An aromatic ring in a surface loop, a phenylalanine with arginine and lysine neighbours, was the most distinctive feature of this site on a septal ring lytic transglycosylase RlpA family protein from Methylocella sp. The binder was a nanobody, numbered here sequentially along its chain, as is the target. All structures and outcomes came from computational prediction, and none was confirmed by experiment.

Target sequence: MMSPASVVYADALAGITDEFAVTASYYSSGKVTANGEAFDPDGFTAASRTMPFGTRLALRNPATGRTVVVRVNDRGPFIKGRDLDLARGAAEALGMIEAGVVSLKVARADAPAGRKLAAK

Starting nanobody: QVQLVETGGGLVQAGGSLRLSCAASGNTISTYNVGWYRQAPGKQRELVAAILRDGSTYYADSVQGRFTISRDNAKNAVYLQMNSLTPEDTAVYFCNAFLGSGDDGPGGREYWGQGTQVTVSS

The predicted pose of the binder on its target:
Amino acid sequence: MMSPASVVYADALAGITDEFAVTASYYSSGKVTANGEAFDPDGFTAASRTMPFGTRLALRNPATGRTVVVRVNDRGPFIKGRDLDLARGAAEALGMIEAGVVSLKVARADAPAGRKLAAK
Amino acid sequence: QVQLVETGGGLVQAGGSLRLSCAASGNTISTYNVGWYRQAPGKQRELVAAILRDGSTYYADSVQGRFTISRDNAKNAVYLQMNSLTPEDTAVYFCNAFLGSGDDGPGGREYWGQGTQVTVSS
Repeated sequence: MMSPASVVYADALAGITDEFAVTASYYSSGKVTANGEAFDPDGFTAASRTMPFGTRLALRNPATGRTVVVRVNDRGPFIKGRDLDLARGAAEALGMIEAGVVSLKVARADAPAGRKLAAK
Repeated sequence: QVQLVETGGGLVQAGGSLRLSCAASGNTISTYNVGWYRQAPGKQRELVAAILRDGSTYYADSVQGRFTISRDNAKNAVYLQMNSLTPEDTAVYFCNAFLGSGDDGPGGREYWGQGTQVTVSS
């Protein structure tokens, strides 16, 4: 039996190179996100203090090697040292549920791939 | 439906102070979490400070100790007191009101003002 979300996203995002680190946690409760959507705790969405709604982020968990793509649809967290909160579904696909808070590698999925590497 | 209007921007010398105001109409500002964001030319927009519905506050590291966010429910406004300004604080400042997934409230969930320019000369 395939794990459809984590396998597909990991393969599609292989080779993304311009990454930065974030400290992420996850959440599974709430009703309506800041952009007006019904919150789906099993979905692939994220809360960010600063990123525009609709921003897609490729997230890689170095501890598990898993990668997902999430879409920003919410605001927060408002906690020093935390940069991103994931819906539980994305956190589960990344294999971070037991750890709870992890450092992830992040690239914007809608950013141009391979920028600055091709000319050098 | 809430409408937000920022005032209080302008030109100030380094070391100076400004007080930004975000006045709300159409609904009570304390219904929402409120943030001040800024965007300088060529840079990404960043959150500067926030005051949540419960009164708790958040500050970016770059402004901690220099900026103070506050809410005045009688005036239906949120303020950003900015002290010890430096040229790196030069930006357009935007007020944002929002409700997140943990907040009960009306169907409209996020609103922005048009922004106010802050320019700090050296």

That phenylalanine, target F78, was initially surrounded by binder L47 from the framework, A50, L52 and Y58 from CDR2, and F98 from CDR3. Nearby, binder Y37 and Y58 hydrogen-bonded to target R49, while CDR3 lay along the target loop beginning near G30. Binder D61, D104 and E110 formed salt bridges with target K80, K31 and R75, respectively. Each design was made from, and compared with, the parent sequence, meaning the best one so far. Substitutions always refer to the nanobody.

For the F98K/S101E design, predicted binding deteriorated sharply. Binder F98 had rested against target R75 and F78, and S101 had hydrogen-bonded to target D74 through both side chain and backbone. The variant could not be docked reliably, so its contacts were unknown. A lysine beside an arginine and a glutamate beside an aspartate could each have caused repulsion.

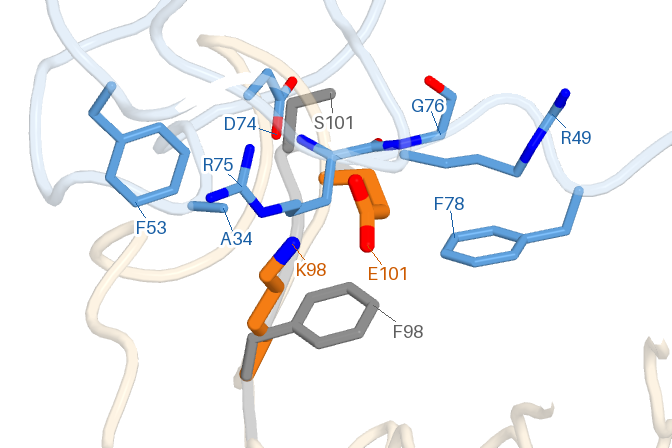
F98K/S101E laid onto the parent's pose near target D74, R75 and F78, with old side chains gray, new ones orange and target residues blue. In every panel, a dashed line is a polar contact in that particular model; only those that persist from model to model count as bonds in the text.

The G100S/S101D design seemed, in the prediction, to bind less strongly than the parent sequence. Binder G100 had only grazed target V32, T33, A34 and D74, and no dependable arrangement emerged after the change. Aspartate at 101 replaced a hydrogen-bond donor with a charge matching that of target D74, a plausible penalty, though the pair left the serine's role open.

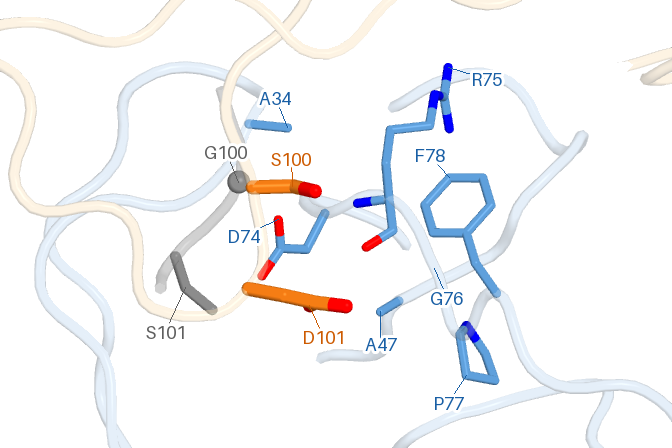
G100S/S101D laid onto the parent's pose near target A34, D74 and R75.

With A50L/D104L, modelled affinity was far lower, and the complex could not be placed with confidence. Binder A50 had fitted its methyl group against target F78, where a leucine may have been too bulky. At 104, leucine removed the charge that had paired with target K31. Either could have contributed.

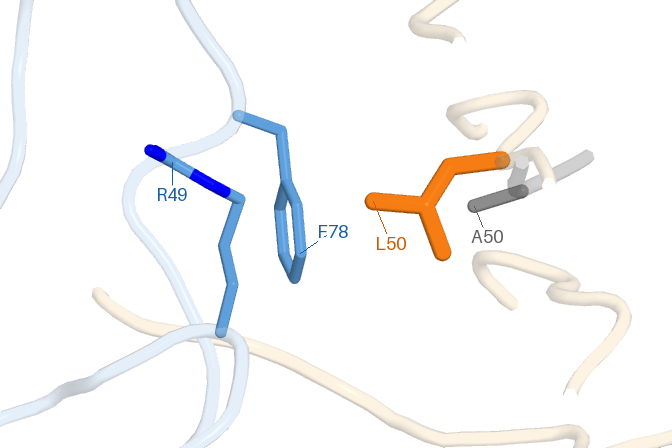
A50L with target R49 and F78.

The predicted grip of the S101D design loosened greatly. Besides bonding to target D74, the serine had nestled against target G30, T33 and F39, with its backbone hydrogen-bonded to K31 and V32. This substitution alone sufficed to leave the binding mode unresolved, probably because it pressed two carboxylates together. Why the loss was milder alongside G100S was unclear.

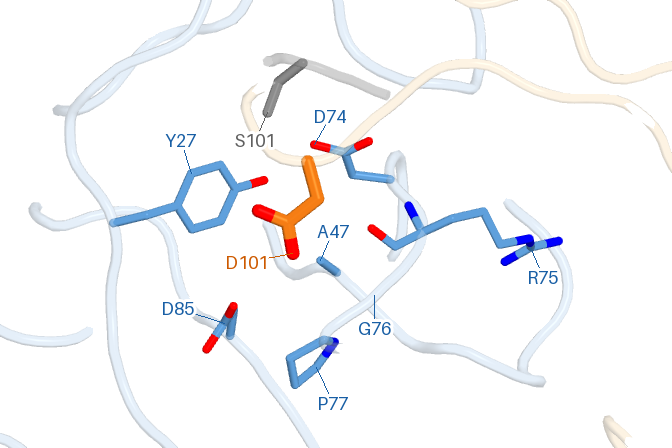
S101D laid onto the parent's pose near target Y27, D74 and D85.

For G102K, predicted affinity improved. The CDR3 glycine had merely brushed target G30, whereas the lysine lay against target Y27 and formed a salt bridge with D85, both on strands. Lysine seemed well suited here, offering a hydrocarbon stem to the ring and a positive tip to the acid. This design became the parent sequence.

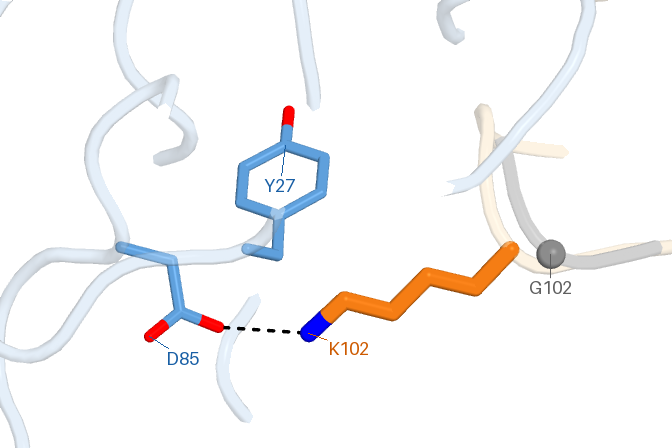
G102K with target Y27 and D85.

With Y58F/S101Y applied, binding was predicted to be reduced. Binder F58 stayed against target R49 and F78, but lacked the hydroxyl bond to R49 and touched I79 instead of K80. Binder Y101 reached target Y27 and the stretch from D74 to F78, and hydrogen-bonded to D85. It gave up the serine's side-chain bond to D74 and backbone bonds to K31 and V32, although binder D103 picked up one to K31. The wider contact may not have repaid those losses.

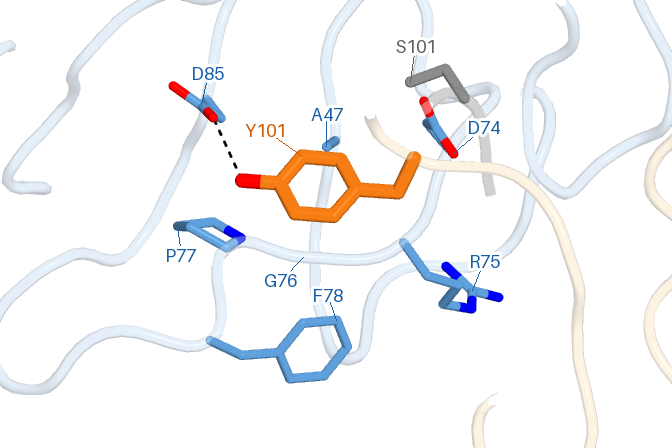
S101Y with target D74, P77, F78 and D85.

For the L52Q/G108N design, computed binding fell steeply, leaving no trustworthy model of the complex. Glutamine put a polar amide where binder L52 had offered target F78 a greasy surface. Asparagine added a side chain where G108 of CDR3 had skimmed target V32, T33, A34 and G36. Both were plausible liabilities.

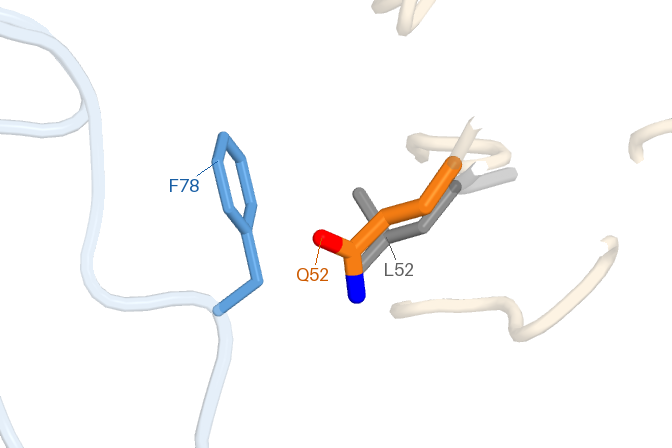
L52Q with target F78.

The L52M/K102G design appeared to bind more weakly in the model than the parent sequence. Methionine kept the leucine's contact with target F78. Returning 102 to glycine, however, erased the contact with target Y27 and the salt bridge to D85. Given the earlier effect of G102K alone, that reversal was the likelier cause.

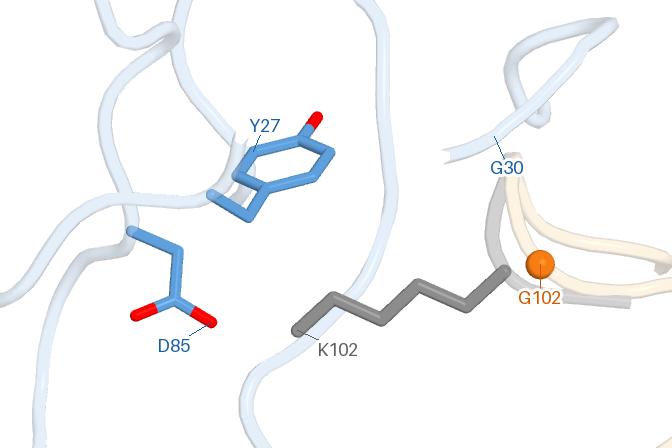
K102G with target Y27, G30 and D85.

For R53K/F98W, expected affinity was much lower than the parent's. Binder R53, in CDR2, had made no consistent contact, and lysine preserved its charge. Suspicion therefore fell on the tryptophan, whose larger ring may not have fitted against target R75 and F78. With two substitutions and no reliable geometry, this remained an inference.

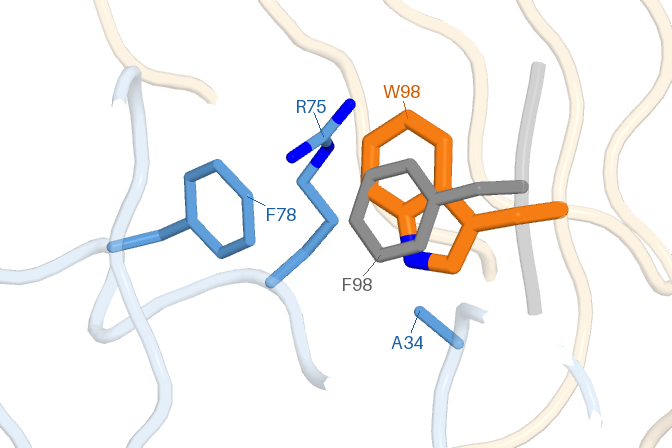
F98W with target A34, R75 and F78.

The modelled hold of the Y58I/S101G design slackened severely, and its position on the target was uncertain. Isoleucine removed the flat ring that had spanned target R49, F78 and K80. Glycine removed the hydroxyl that had bonded to target D74 and probably made CDR3 more flexible. Two separate parts of the interface were thus altered at once.

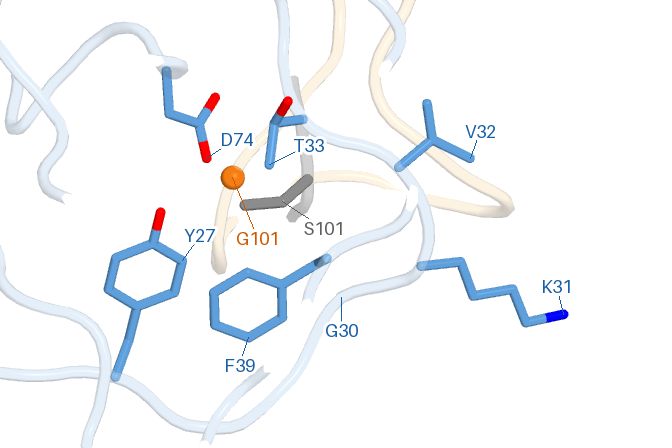
S101G with target V32, T33, F39 and D74.

For F98N/S101L, predicted affinity was badly compromised, with no credible docking. Asparagine offered target R75 and F78 a small polar group in place of an aromatic face, while leucine offered target D74 no side-chain hydrogen bond. Each appeared mismatched to its surroundings, though their effects could not be separated.

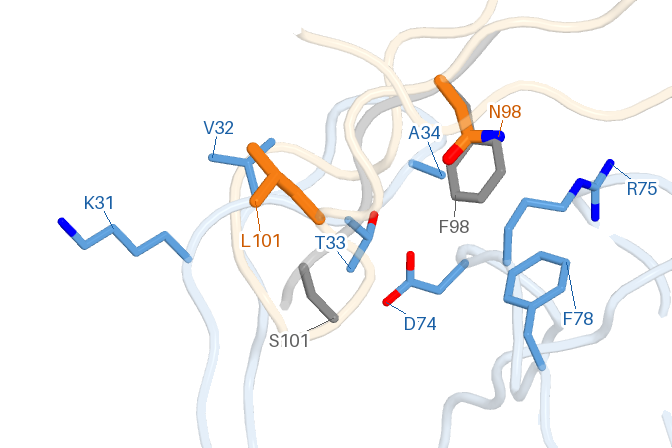
F98N/S101L laid onto the parent's pose near target D74, R75 and F78.

With L99I/G107F applied, computed binding was enhanced. Like the residues they replaced, binder I99 only grazed target T33 and A34, and F107 only grazed V32. Binder S101 gained contact with target G30 but lost its backbone bond to K31. These small shifts did not explain the gain, which might have reflected the shape of CDR3. Both substitutions passed into the parent sequence.

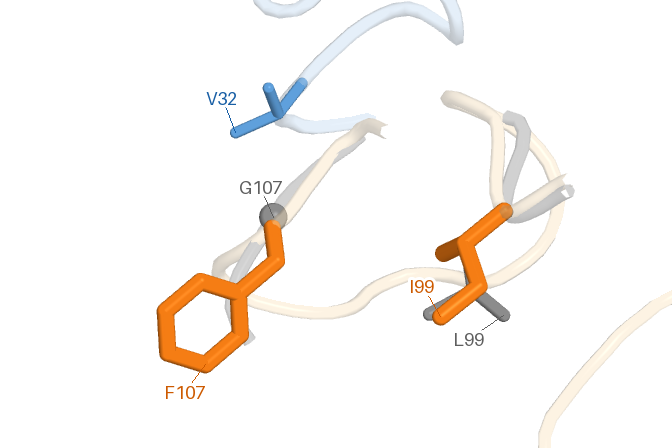
L99I/G107F with target V32.

For the P106A/G108Y design, predicted binding worsened drastically, and no well-defined complex formed in the model. Binder P106 had lightly touched target V32, and G108 had run along the target loop from V32 to G36. Losing the proline could have relaxed the CDR3 turn, while tyrosine could have crowded that close approach.

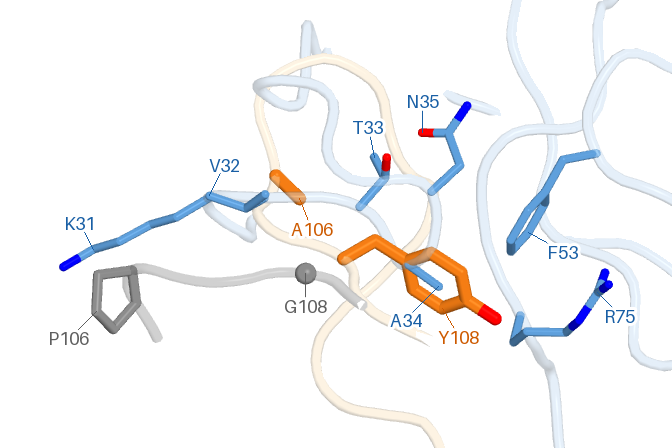
P106A/G108Y laid onto the parent's pose near target V32, A34 and N35.

The L52I/G108P design was predicted to bind far less strongly than the parent sequence. Isoleucine still met target F78, but P108 had no lasting contact, and neighbouring binder R109 lost its backbone hydrogen bond to target A34. Binder S101 traded its contact with target G30 for a backbone bond to K31. Proline's restricted backbone may have pulled this part of CDR3 away.

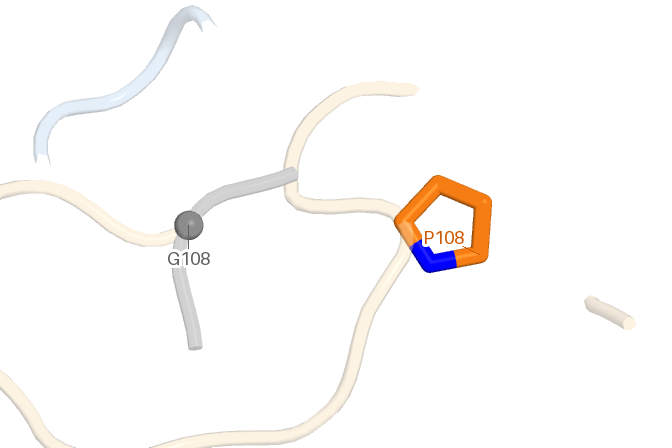
G108P, with the parent binder laid onto the new pose and no target residue close enough to draw.

For Y58F/G105Q, modelled affinity was higher. In this parent, binder Y58 no longer hydrogen-bonded to target R49, so its hydroxyl was probably dispensable. Phenylalanine kept the contacts with target R49, F78 and K80 and added I79, while Q105, like the glycine, just brushed target K31 and V32. Neither substitution was isolated, but the result suggested that S101Y had been the burden in the earlier pairing with Y58F. Both were carried into the parent sequence.

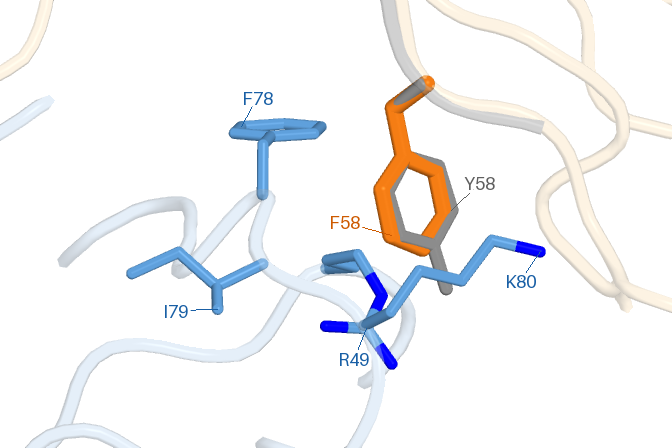
Y58F with target R49, F78, I79 and K80.

The computed grip of the F98Y/G108H design weakened greatly, and its pose was unreliable. Tyrosine added only a hydroxyl to the ring lying against target R75 and F78, while histidine put a whole ring where glycine had passed close to target V32, T33, A34 and G36. Both positions had featured in earlier large losses, so neither could be singled out.

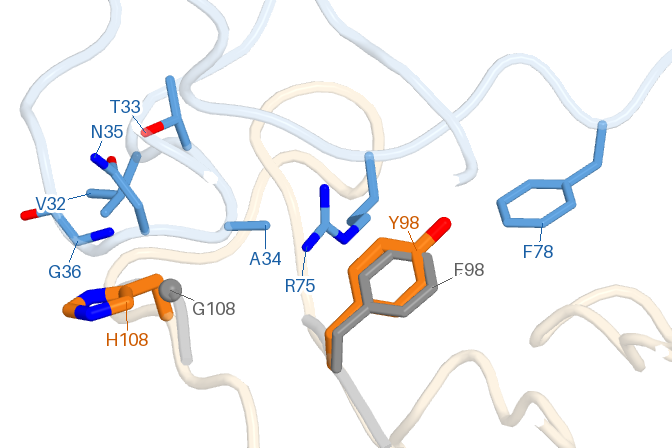
F98Y/G108H with target A34, G36, R75 and F78.

For S101R, expected affinity declined. The arginine kept the backbone bonds to target V32 and D74, reached Y27, and formed salt bridges with D74 and D85. Contact with target G30 disappeared, as did a hydrogen bond from framework Q64 to target K80. Complementary charge was evidently not enough. Perhaps the long side chain shifted the binder or competed with its K102 for target D85.

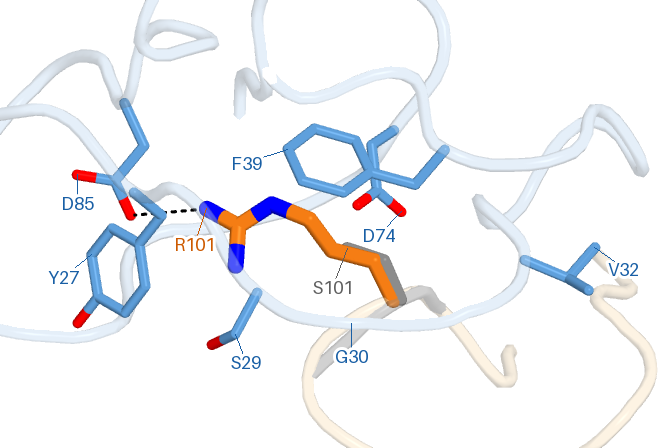
S101R with target Y27, F39, D74 and D85.

With I99T/G100R applied, predicted binding was diminished. Binder T99 retained only a light touch on target A34. Binder R100 met target F78 instead of skimming V32, T33, A34 and D74, and S101 regained its backbone bond to target K31. The contacts offered no clear explanation, though a positive charge near target R75 may have been unfavorable.

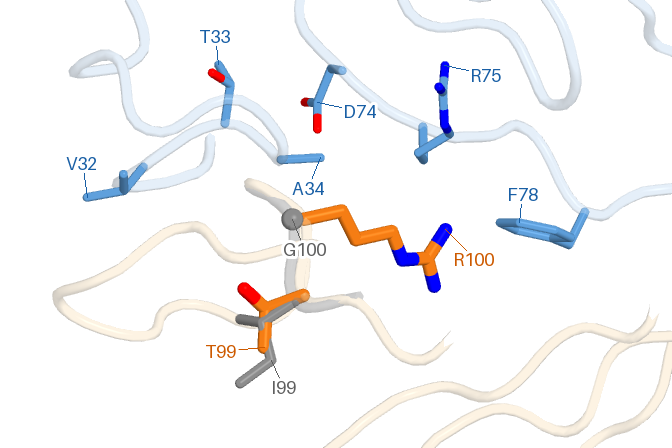
I99T/G100R with target A34, D74, R75 and F78.

The best design overall carried Y58F/L99I/G102K/G105Q/G107F. It had a confidently modelled interface and was predicted to bind far better than the starting nanobody.

Final nanobody: QVQLVETGGGLVQAGGSLRLSCAASGNTISTYNVGWYRQAPGKQRELVAAILRDGSTFYADSVQGRFTISRDNAKNAVYLQMNSLTPEDTAVYFCNAFIGSKDDQPFGREYWGQGTQVTVSS

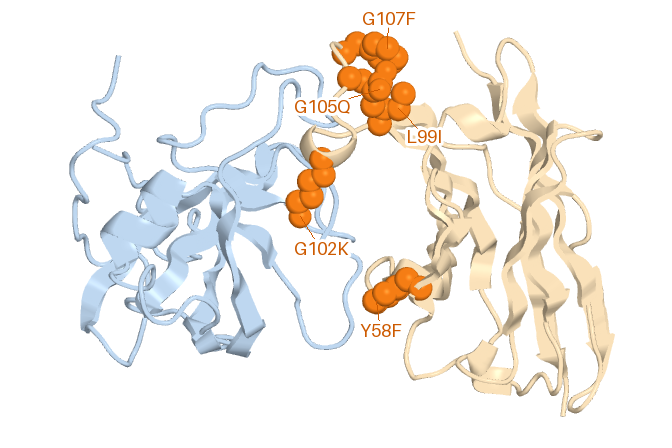
The whole final complex, with the target pale blue, the binder pale orange and side chains differing from the start as orange spheres.

Taken together, the predictions favored a hydrophobic cradle for target F78, built from binder L47, a small A50, an aliphatic L52 and phenylalanines at 58 and 98. Around it, binder D61 and E110 supplied acids for target K80 and R75, Y37 bonded to the backbone of target R49, and Y59 and Q64 bonded to target K80. The starting salt bridge from binder D104 to target K31 was absent from the final model.

In CDR3, the predictions favored a small hydroxyl side chain at 101 for target D74, a lysine at 102 for target Y27 and D85, and backbone hydrogen bonds to target V32 and A34. Those two side chains had the firmest support, because both positions were changed singly. The lightly contacting positions 105 and 107 accepted larger residues. The models argued against replacing S101, especially with an acid, and against giving up K102. Every design that altered F98 or G108 also fared much worse, although always with a second substitution, so the predictions more tentatively favored keeping that ring and that glycine.